The target was the immunity protein Imm1 from Pseudomonadota, or possibly one domain of it.

Target sequence: MTDSWLILSKRYGGDRRSPTANELSSAVHELFHESIPGMMESDYEEHGSASLRYGWDQGPMYVLDISRNGTVTFEQWADQDYEQELSPGQSMRVSEQRALELLSLLASGQPDQLRTEFKTGA

Starting nanobody, numbered sequentially along the chain: QVQLQESGGGLVQAGGSLRLSCAASGRTSSNFIMGWFRQAPGKEREFVTAILGSLGITNYADSVKGRFTISRDNAKNTAYLQMNSLKPEDTAVYYCAGTDLLLVRQESRYAYWGQGTQVTVSS

Predicted starting complex, target first:
Amino acid sequence: MTDSWLILSKRYGGDRRSPTANELSSAVHELFHESIPGMMESDYEEHGSASLRYGWDQGPMYVLDISRNGTVTFEQWADQDYEQELSPGQSMRVSEQRALELLSLLASGQPDQLRTEFKTGA
Amino acid sequence: QVQLQESGGGLVQAGGSLRLSCAASGRTSSNFIMGWFRQAPGKEREFVTAILGSLGITNYADSVKGRFTISRDNAKNTAYLQMNSLKPEDTAVYYCAGTDLLLVRQESRYAYWGQGTQVTVSS
Repeated sequence: MTDSWLILSKRYGGDRRSPTANELSSAVHELFHESIPGMMESDYEEHGSASLRYGWDQGPMYVLDISRNGTVTFEQWADQDYEQELSPGQSMRVSEQRALELLSLLASGQPDQLRTEFKTGA
Repeated sequence: QVQLQESGGGLVQAGGSLRLSCAASGRTSSNFIMGWFRQAPGKEREFVTAILGSLGITNYADSVKGRFTISRDNAKNTAYLQMNSLKPEDTAVYYCAGTDLLLVRQESRYAYWGQGTQVTVSS
């Protein structure tokens, strides 16, 4: 198993491999606070999330999806191709600050701690 | 451009405690990530712990979890490593390291390194 990778997918598209801490916090801020002139509420629903993927070429992948309404979904996969889910995805509704904390746990390589956070709903 | 300076290393008996400091100069960002790596004689350098400055999220290697605590004084731009319940296998040169990149366990992600401070734990 080689080094793990980390990919940030922003609300407007575009993947950032190996994002900086500033890029992560900016993506969260953008998700919750920016409005684009001419976008309707339905456009935000379609483009209303960002995600962070932590994985290996030949190992598991962990995914956090965070929506503009504060719903965070945690998924665990045996592969990077979404072929075998290891457990049903878990969701909770959180504040912007808490969303950044959860994303930062994954970004720092702590999926076990993240799994615990979703079990307690904290 | 960041310079890192460790201090606080020394000789301590097994079961004892020691506190390391790492002062960063030239960097004031609250998002700067600071961590510690260590290298025992004849071994590869290994991750010990890191703290993500903006939220204070910490990550610990399994071998030190529960015994070591990392903290950061953002006003002084200084990270601290409190090492308790020290064991002879903790003997190593401890390096402070810094980065703006996530995936804090990967040595290759760290752009800035201190010169190292020796910690020796006698039995």

Every structure and every verdict on binding here came from computation, with nothing measured at the bench.

## Step 1: L103V

We begin with L103V, in the binder's CDR3. Leu103 lay against the target's Trp5, Leu6 and Tyr54, and made a backbone hydrogen bond with Ala107. It would seem that the edit left predicted affinity lower. Valine kept only the Leu6 contact, probably because it was too short to reach the rest.

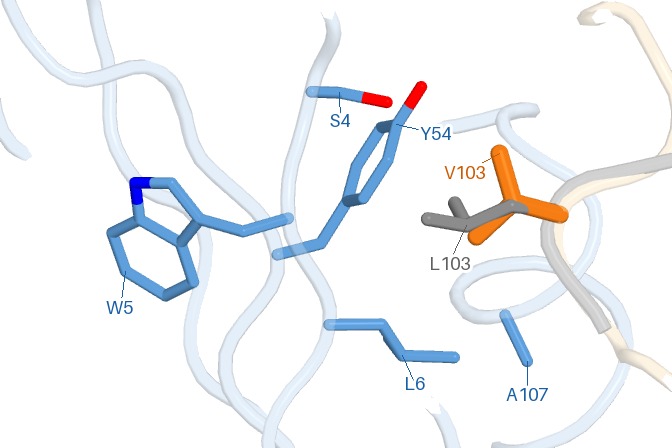
L103V beside target Trp5, Leu6 and Tyr54, with the old side chain gray, the new one orange and target residues blue. These views use one predicted model apiece and draw its polar contacts as dashes; the text counts only contacts that most of the models share.

## Step 2: D100T

Next came D100T, also in CDR3, where Asp100 shared a backbone hydrogen bond with target Ala21. Per the model, the edit probably lowered affinity sharply. The bond survived, although the binder's Leu101 lost touch with target Thr20. That hardly explained so large a drop; perhaps the loop needed the negative charge, or tolerated threonine's branching poorly.

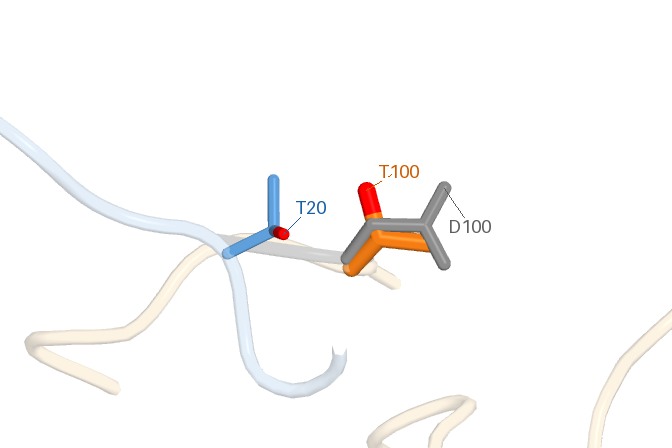
D100T with target Thr20.

## Step 3: L103F

L103F put a ring in place of the leucine that met target Trp5, Leu6 and Tyr54. Set against the best design so far, still the starting nanobody, its predicted binding was inferior. Phenylalanine kept those neighbors and added Ser4, but the backbone bond to Ala107 went, as did the bond from binder Gln106 to the Ser4 backbone. The rigid ring may have nudged the loop out of position.

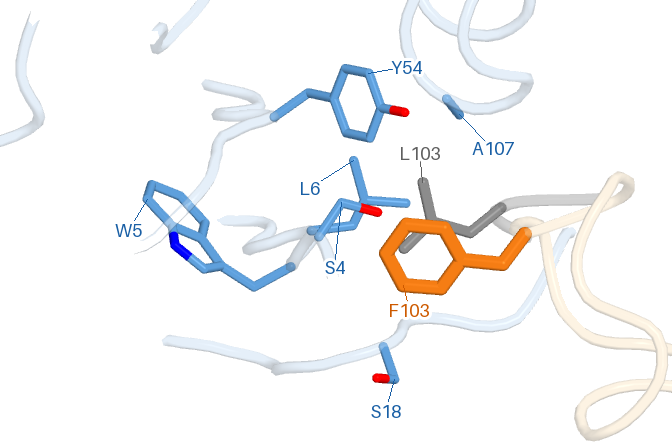
L103F among target Ser4, Trp5, Leu6, Tyr54 and Ala107.

## Step 4: N31S+L103R

Now consider N31S+L103R. Asn31, in CDR1, touched target Ala21 and hydrogen-bonded to Asn22, while Leu103 occupied the patch around Trp5. Of the two designs, the better predicted binder was the best design so far, by a wide margin. The variant could not be placed reliably on the target. A charge in that greasy patch was a plausible cause, though N31S could have contributed.

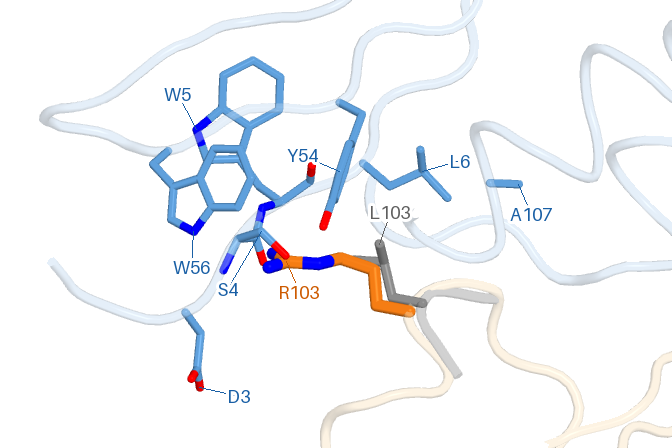
L103R near target Trp5, Leu6 and Tyr54, with the variant laid onto the earlier design's pose.

## Step 5: N31Y+V104L

N31Y+V104L enlarged both the asparagine beside target Ala21 and Asn22 and the CDR3 valine resting on target Ser108. The variant was predicted to be neither stronger nor weaker, and was not kept. Tyr31 traded the hydrogen bond to Asn22 for one to Ser25. Leu104 still met Ser108, but binder Leu52 no longer did. Gains and losses may have cancelled.

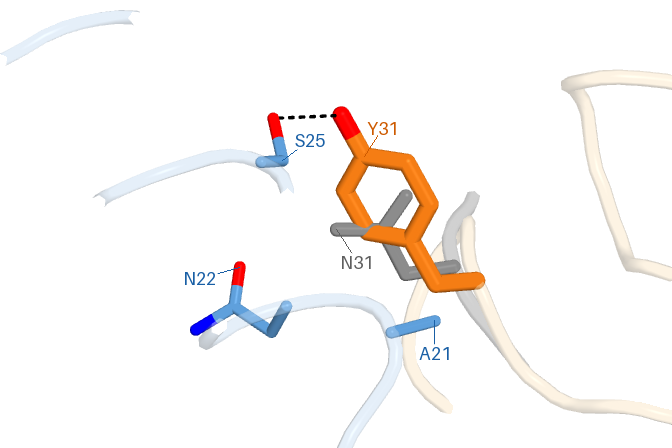
N31Y with target Ala21, Asn22 and Ser25.

## Step 6: L101A+L103F

L101A+L103F changed two CDR3 leucines, one lying on target Thr20 and the other on Trp5, Leu6 and Tyr54. In the prediction, the variant performed worse than the best design so far. Ala101 made no lasting contact, and Phe103 exchanged Tyr54 for Ser18. Hydrogen bonds to target Ser4, Pro19 and Ala107 disappeared, suggesting a loosened loop. Since L103F had already hurt alone, the alanine's share was unclear.

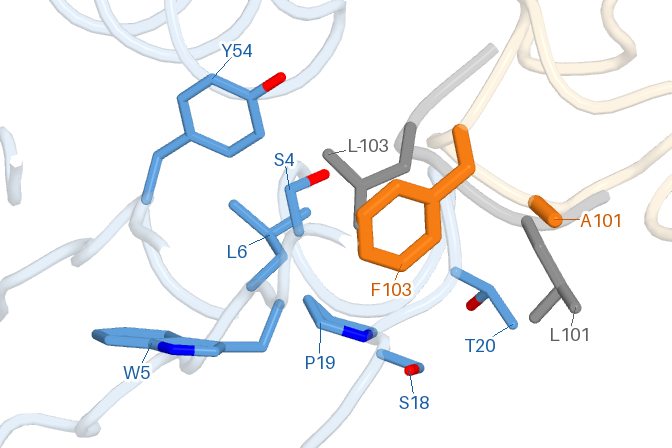
L101A+L103F with target Trp5, Leu6, Ser18, Thr20 and Tyr54.

## Step 7: L55V

Over in CDR2, L55V shortened a leucine that leaned on target Leu100. It would seem that the edit left predicted affinity higher, and it was carried forward. Valine retained Leu100 and added Glu101, while binder Leu52 picked up target Ser104. The compact side chain probably let CDR2 settle more snugly against this helix.

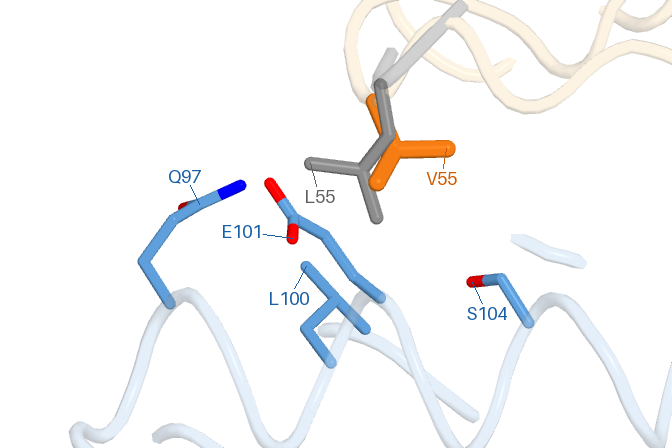
L55V beside target Gln97, Leu100, Glu101 and Ser104.

## Step 8: D100E

D100E lengthened the binder's aspartate, which now touched target Thr20 as well as bonding to the Ala21 backbone. Per the model, the edit probably did not alter affinity, so aspartate stayed. Glutamate held the backbone bond but lost Thr20. Recall that threonine had fared badly here: the contrast suggested that an acidic side chain mattered more than its exact length.

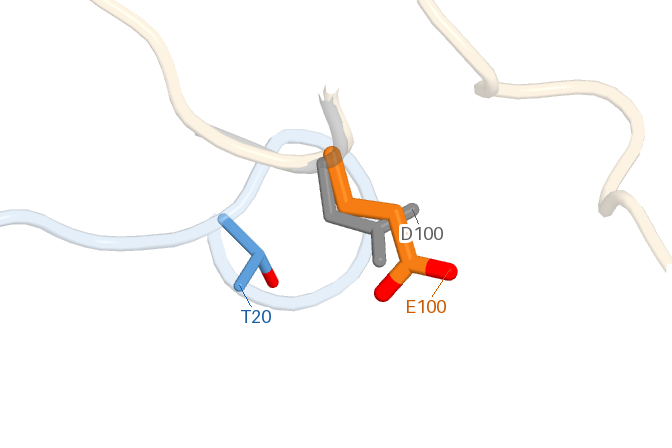
D100E with target Thr20.

## Step 9: N31V+I57S

N31V+I57S replaced the binder's asparagine at target Ala21 and Asn22, along with the CDR2 isoleucine on target Ser104 and Leu105. Set against the best design so far, its predicted binding was far inferior, and no dependable pose emerged. Valine could not make asparagine's side-chain hydrogen bond, and serine offered Leu105 little nonpolar surface. Either loss might have been responsible.

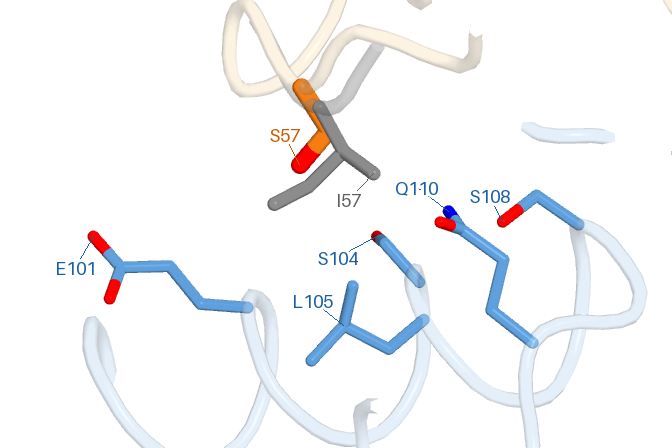
I57S near target Ser104 and Leu105.

## Step 10: D100E+L103M+R109F

D100E+L103M+R109F made three changes in CDR3. Asp100 had met target Thr20 and Ala21, Leu103 had covered Trp5, Leu6 and Tyr54, and Arg109 had hydrogen-bonded to Ser18. Of the two designs, the better predicted binder was the variant, and all three edits were carried forward.

Glu100 preserved aspartate's contacts, Met103 exchanged Tyr54 for Ser4, and Phe109 lay against Ser18. Binder Val55 lost target Glu101, and binder Gln106 lost one bond to Ser4. Methionine's flexibility or the new ring may have improved the fit. D100E alone had been neutral, but no single edit could be credited.

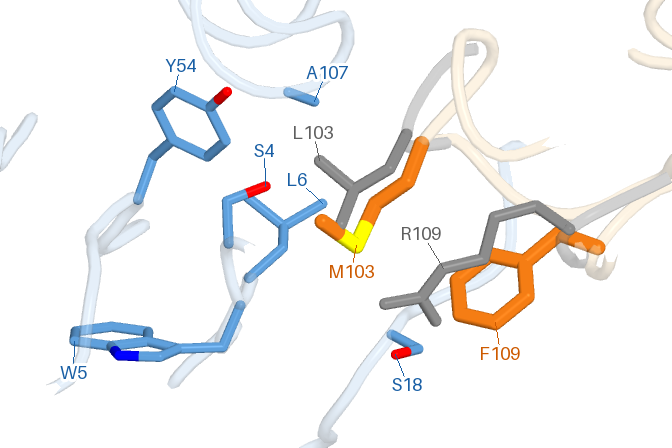
L103M and R109F with target Ser4, Trp5, Leu6, Ser18 and Tyr54.

## Step 11: I57V

I57V trimmed one carbon from the binder's isoleucine on target Ser104 and Leu105. Built from the best design so far, this variant was predicted to be neither stronger nor weaker, and isoleucine remained. Valine kept both contacts, and both it and binder Val55 reached target Glu101. Apparently either branched, nonpolar residue could cover this spot.

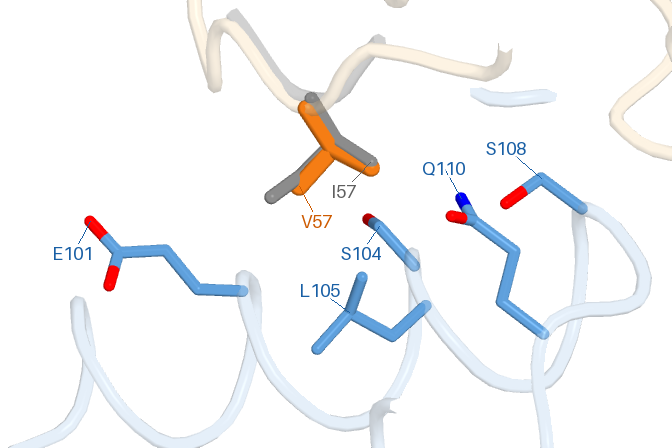
I57V with target Glu101, Ser104 and Leu105.

## Step 12: S29D+L101Y

In S29D+L101Y, the CDR1 serine had only grazed target Asn22, and the CDR3 leucine had rested on Thr20. The variant was predicted to perform better than the best design so far, and both edits were kept. Yet Asp29 still just brushed Asn22, Tyr101 still met Thr20, and binder Ile57 lost target Ser104. The contacts did not explain the gain. Tyrosine might have covered Thr20 more broadly, but neither edit was tested alone.

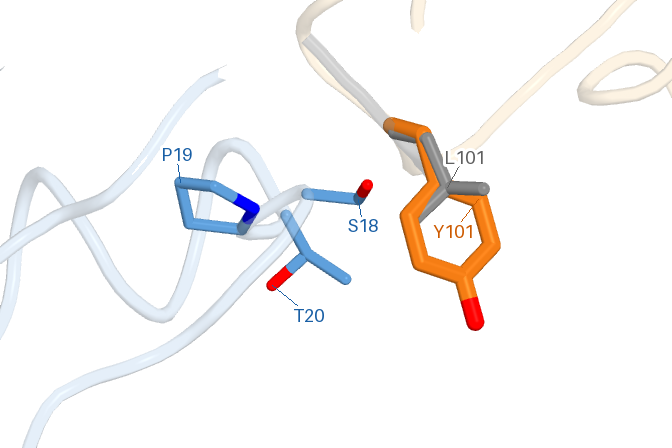
L101Y beside target Ser18, Pro19 and Thr20.

## Step 13: V55L+M103L

V55L+M103L restored two original leucines. Val55 had been touching target Leu100, and Met103 had spanned Ser4, Trp5, Leu6 and Ser18. It would seem that the pair left predicted affinity about where it was, so valine and methionine stayed.

Leu55 held Leu100, while Leu103 kept only Leu6 and Ser18. Binder Ile57 and Leu102 regained target Ser104 and Leu6, respectively, and binder Asn31 lost a hydrogen bond it had acquired to Ser25. These shifts may have balanced out, and valine's earlier advantage may have depended on its surroundings.

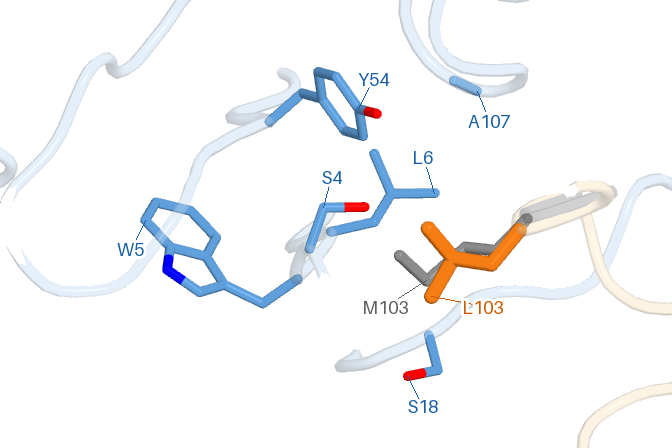
M103L with target Ser4, Trp5, Leu6 and Ser18.

## Step 14: I57F+E100R+L102E

Then came I57F+E100R+L102E. Ile57 touched target Leu105, and Glu100 met Thr20 and Ala21. Leu102 nestled among target Pro19, Thr20, Ala21, Leu24 and Ala107, with a backbone bond to Pro19. Per the model, the combination probably lowered affinity drastically, and no trustworthy pose was found. An acid in the nonpolar pocket was a likely culprit, but the charge reversal at 100 and the bulk at 57 were suspects too.

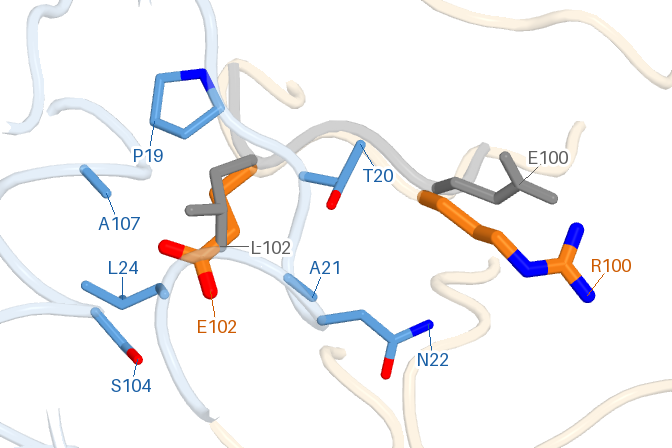
L102E and E100R near target Pro19, Thr20, Ala21, Leu24 and Ala107, with the variant laid onto the earlier design's pose.

## Step 15: D29N+L52D

D29N+L52D changed the binder's aspartate at the fringe of target Asn22 and the CDR2 leucine on target Ser104 and Ser108. Set against the best design so far, its predicted binding was inferior. Neither new residue held a steady contact, and binder Asn31 lost its bond to target Ser25. Losing the leucine's packing seemed the likelier cause, since aspartate is shorter and prefers water, though the edits were not separated.

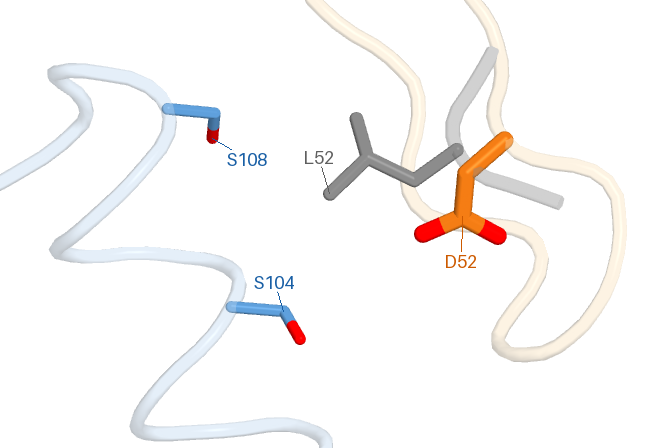
L52D with target Ser104 and Ser108.

## Step 16: Y101D+L102A

Y101D+L102A replaced the binder's tyrosine on target Thr20 and its leucine in the pocket lined by Pro19, Leu24 and Ala107. Of the two designs, the best design so far was by far the better predicted binder. Asp101 merely skimmed Ser18, Pro19 and Thr20. Ala102 kept the backbone bond to Pro19 but none of the packing. New contacts from binder Ile57 and Met103 apparently could not make up for stripping both side chains.

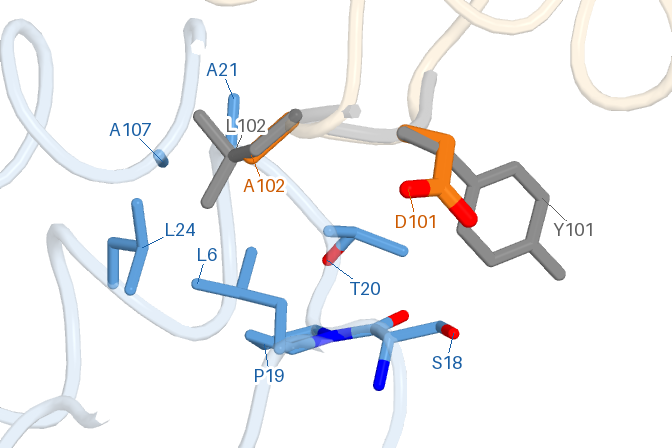
Y101D+L102A with target Pro19, Thr20, Ala21, Leu24 and Ala107.

## Step 17: V104Y

V104Y enlarged a binder valine that by now made only glancing contact with target Ser108. Built from the best design so far, the variant was the weaker predicted binder. Tyrosine did settle on Ser108, and binder Val55 and Leu102 gained contacts. However, binder Leu52 lost Ser108, and binder Asn59 stopped leaning on target Gln110. Leucine at 104 had also coincided with the Leu52 loss, so larger residues here probably crowded CDR2.

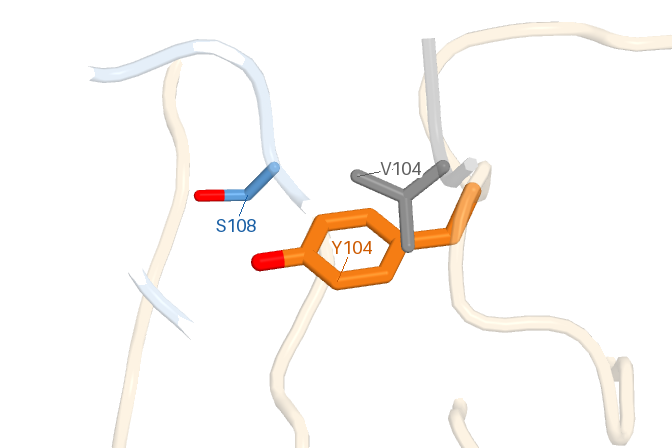
V104Y with target Ser108.

## Step 18: L102D

L102D changed only the binder leucine surrounded by target Pro19, Thr20, Ala21, Leu24 and Ala107. In the prediction, it performed far worse than the best design so far. Aspartate touched just Ala21 and Ala107, the backbone bond to Pro19 vanished, and binder Asn31 lost Ala21. As with glutamate and alanine, the pocket probably needed a sizeable nonpolar side chain to fill it.

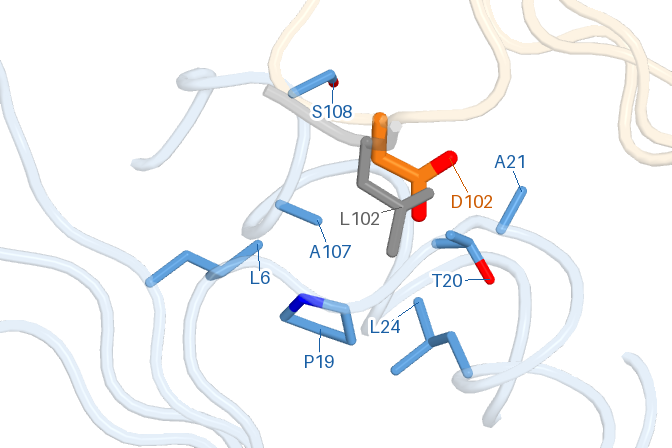
L102D among target Pro19, Thr20, Ala21, Leu24 and Ala107.

## What the predictions favored

The overall best design came from step 12 and carried S29D+L55V+D100E+L101Y+L103M+R109F. It was predicted to bind far better than the starting nanobody, with a confidently modelled interface.

Final sequence: QVQLQESGGGLVQAGGSLRLSCAASGRTDSNFIMGWFRQAPGKEREFVTAILGSVGITNYADSVKGRFTISRDNAKNTAYLQMNSLKPEDTAVYYCAGTEYLMVRQESFYAYWGQGTQVTVSS

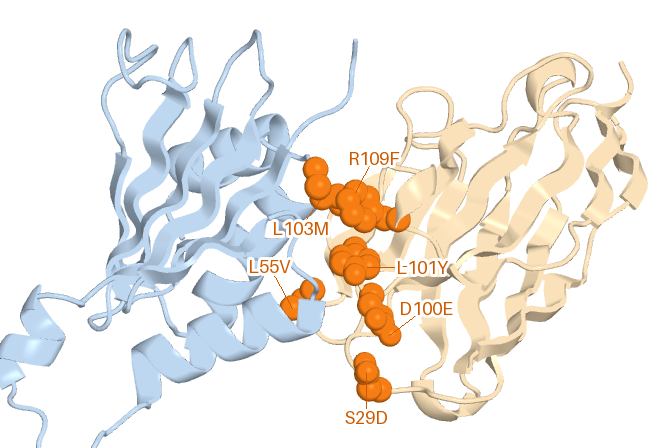
The whole final complex, with the target pale blue, the binder pale orange and side chains that differ from the start as orange spheres.

So what did Imm1 want? The predictions favored a largely nonpolar CDR3, with Leu102 filling the pocket at target Pro19, Leu24 and Ala107, and backbone bonds to Pro19 and Ala21. They favored an acid at binder position 100, and flexible methionine or leucine at 103 against target Trp5 and Leu6. Tyr101 on target Thr20, Phe109 on Ser18 and the peripheral Asp29 arrived only in combinations, so their individual worth remained uncertain.

In CDR2, the predictions favored aliphatic side chains along the target helix: Leu52 on Ser104 and Ser108, valine at 55 on Leu100, and isoleucine or valine at 57 on Leu105. Hydrogen bonds from binder Asn31, Thr58, Asn59 and Gln106 completed the interface, although only position 31 was varied.

The edits to avoid, on these predictions, were threonine at binder position 100, aspartate at 102, valine or phenylalanine at 103, and tyrosine at 104. Combined edits also cautioned against charges at 52, 102 and 103, and against very small side chains at 57, 101 and 102.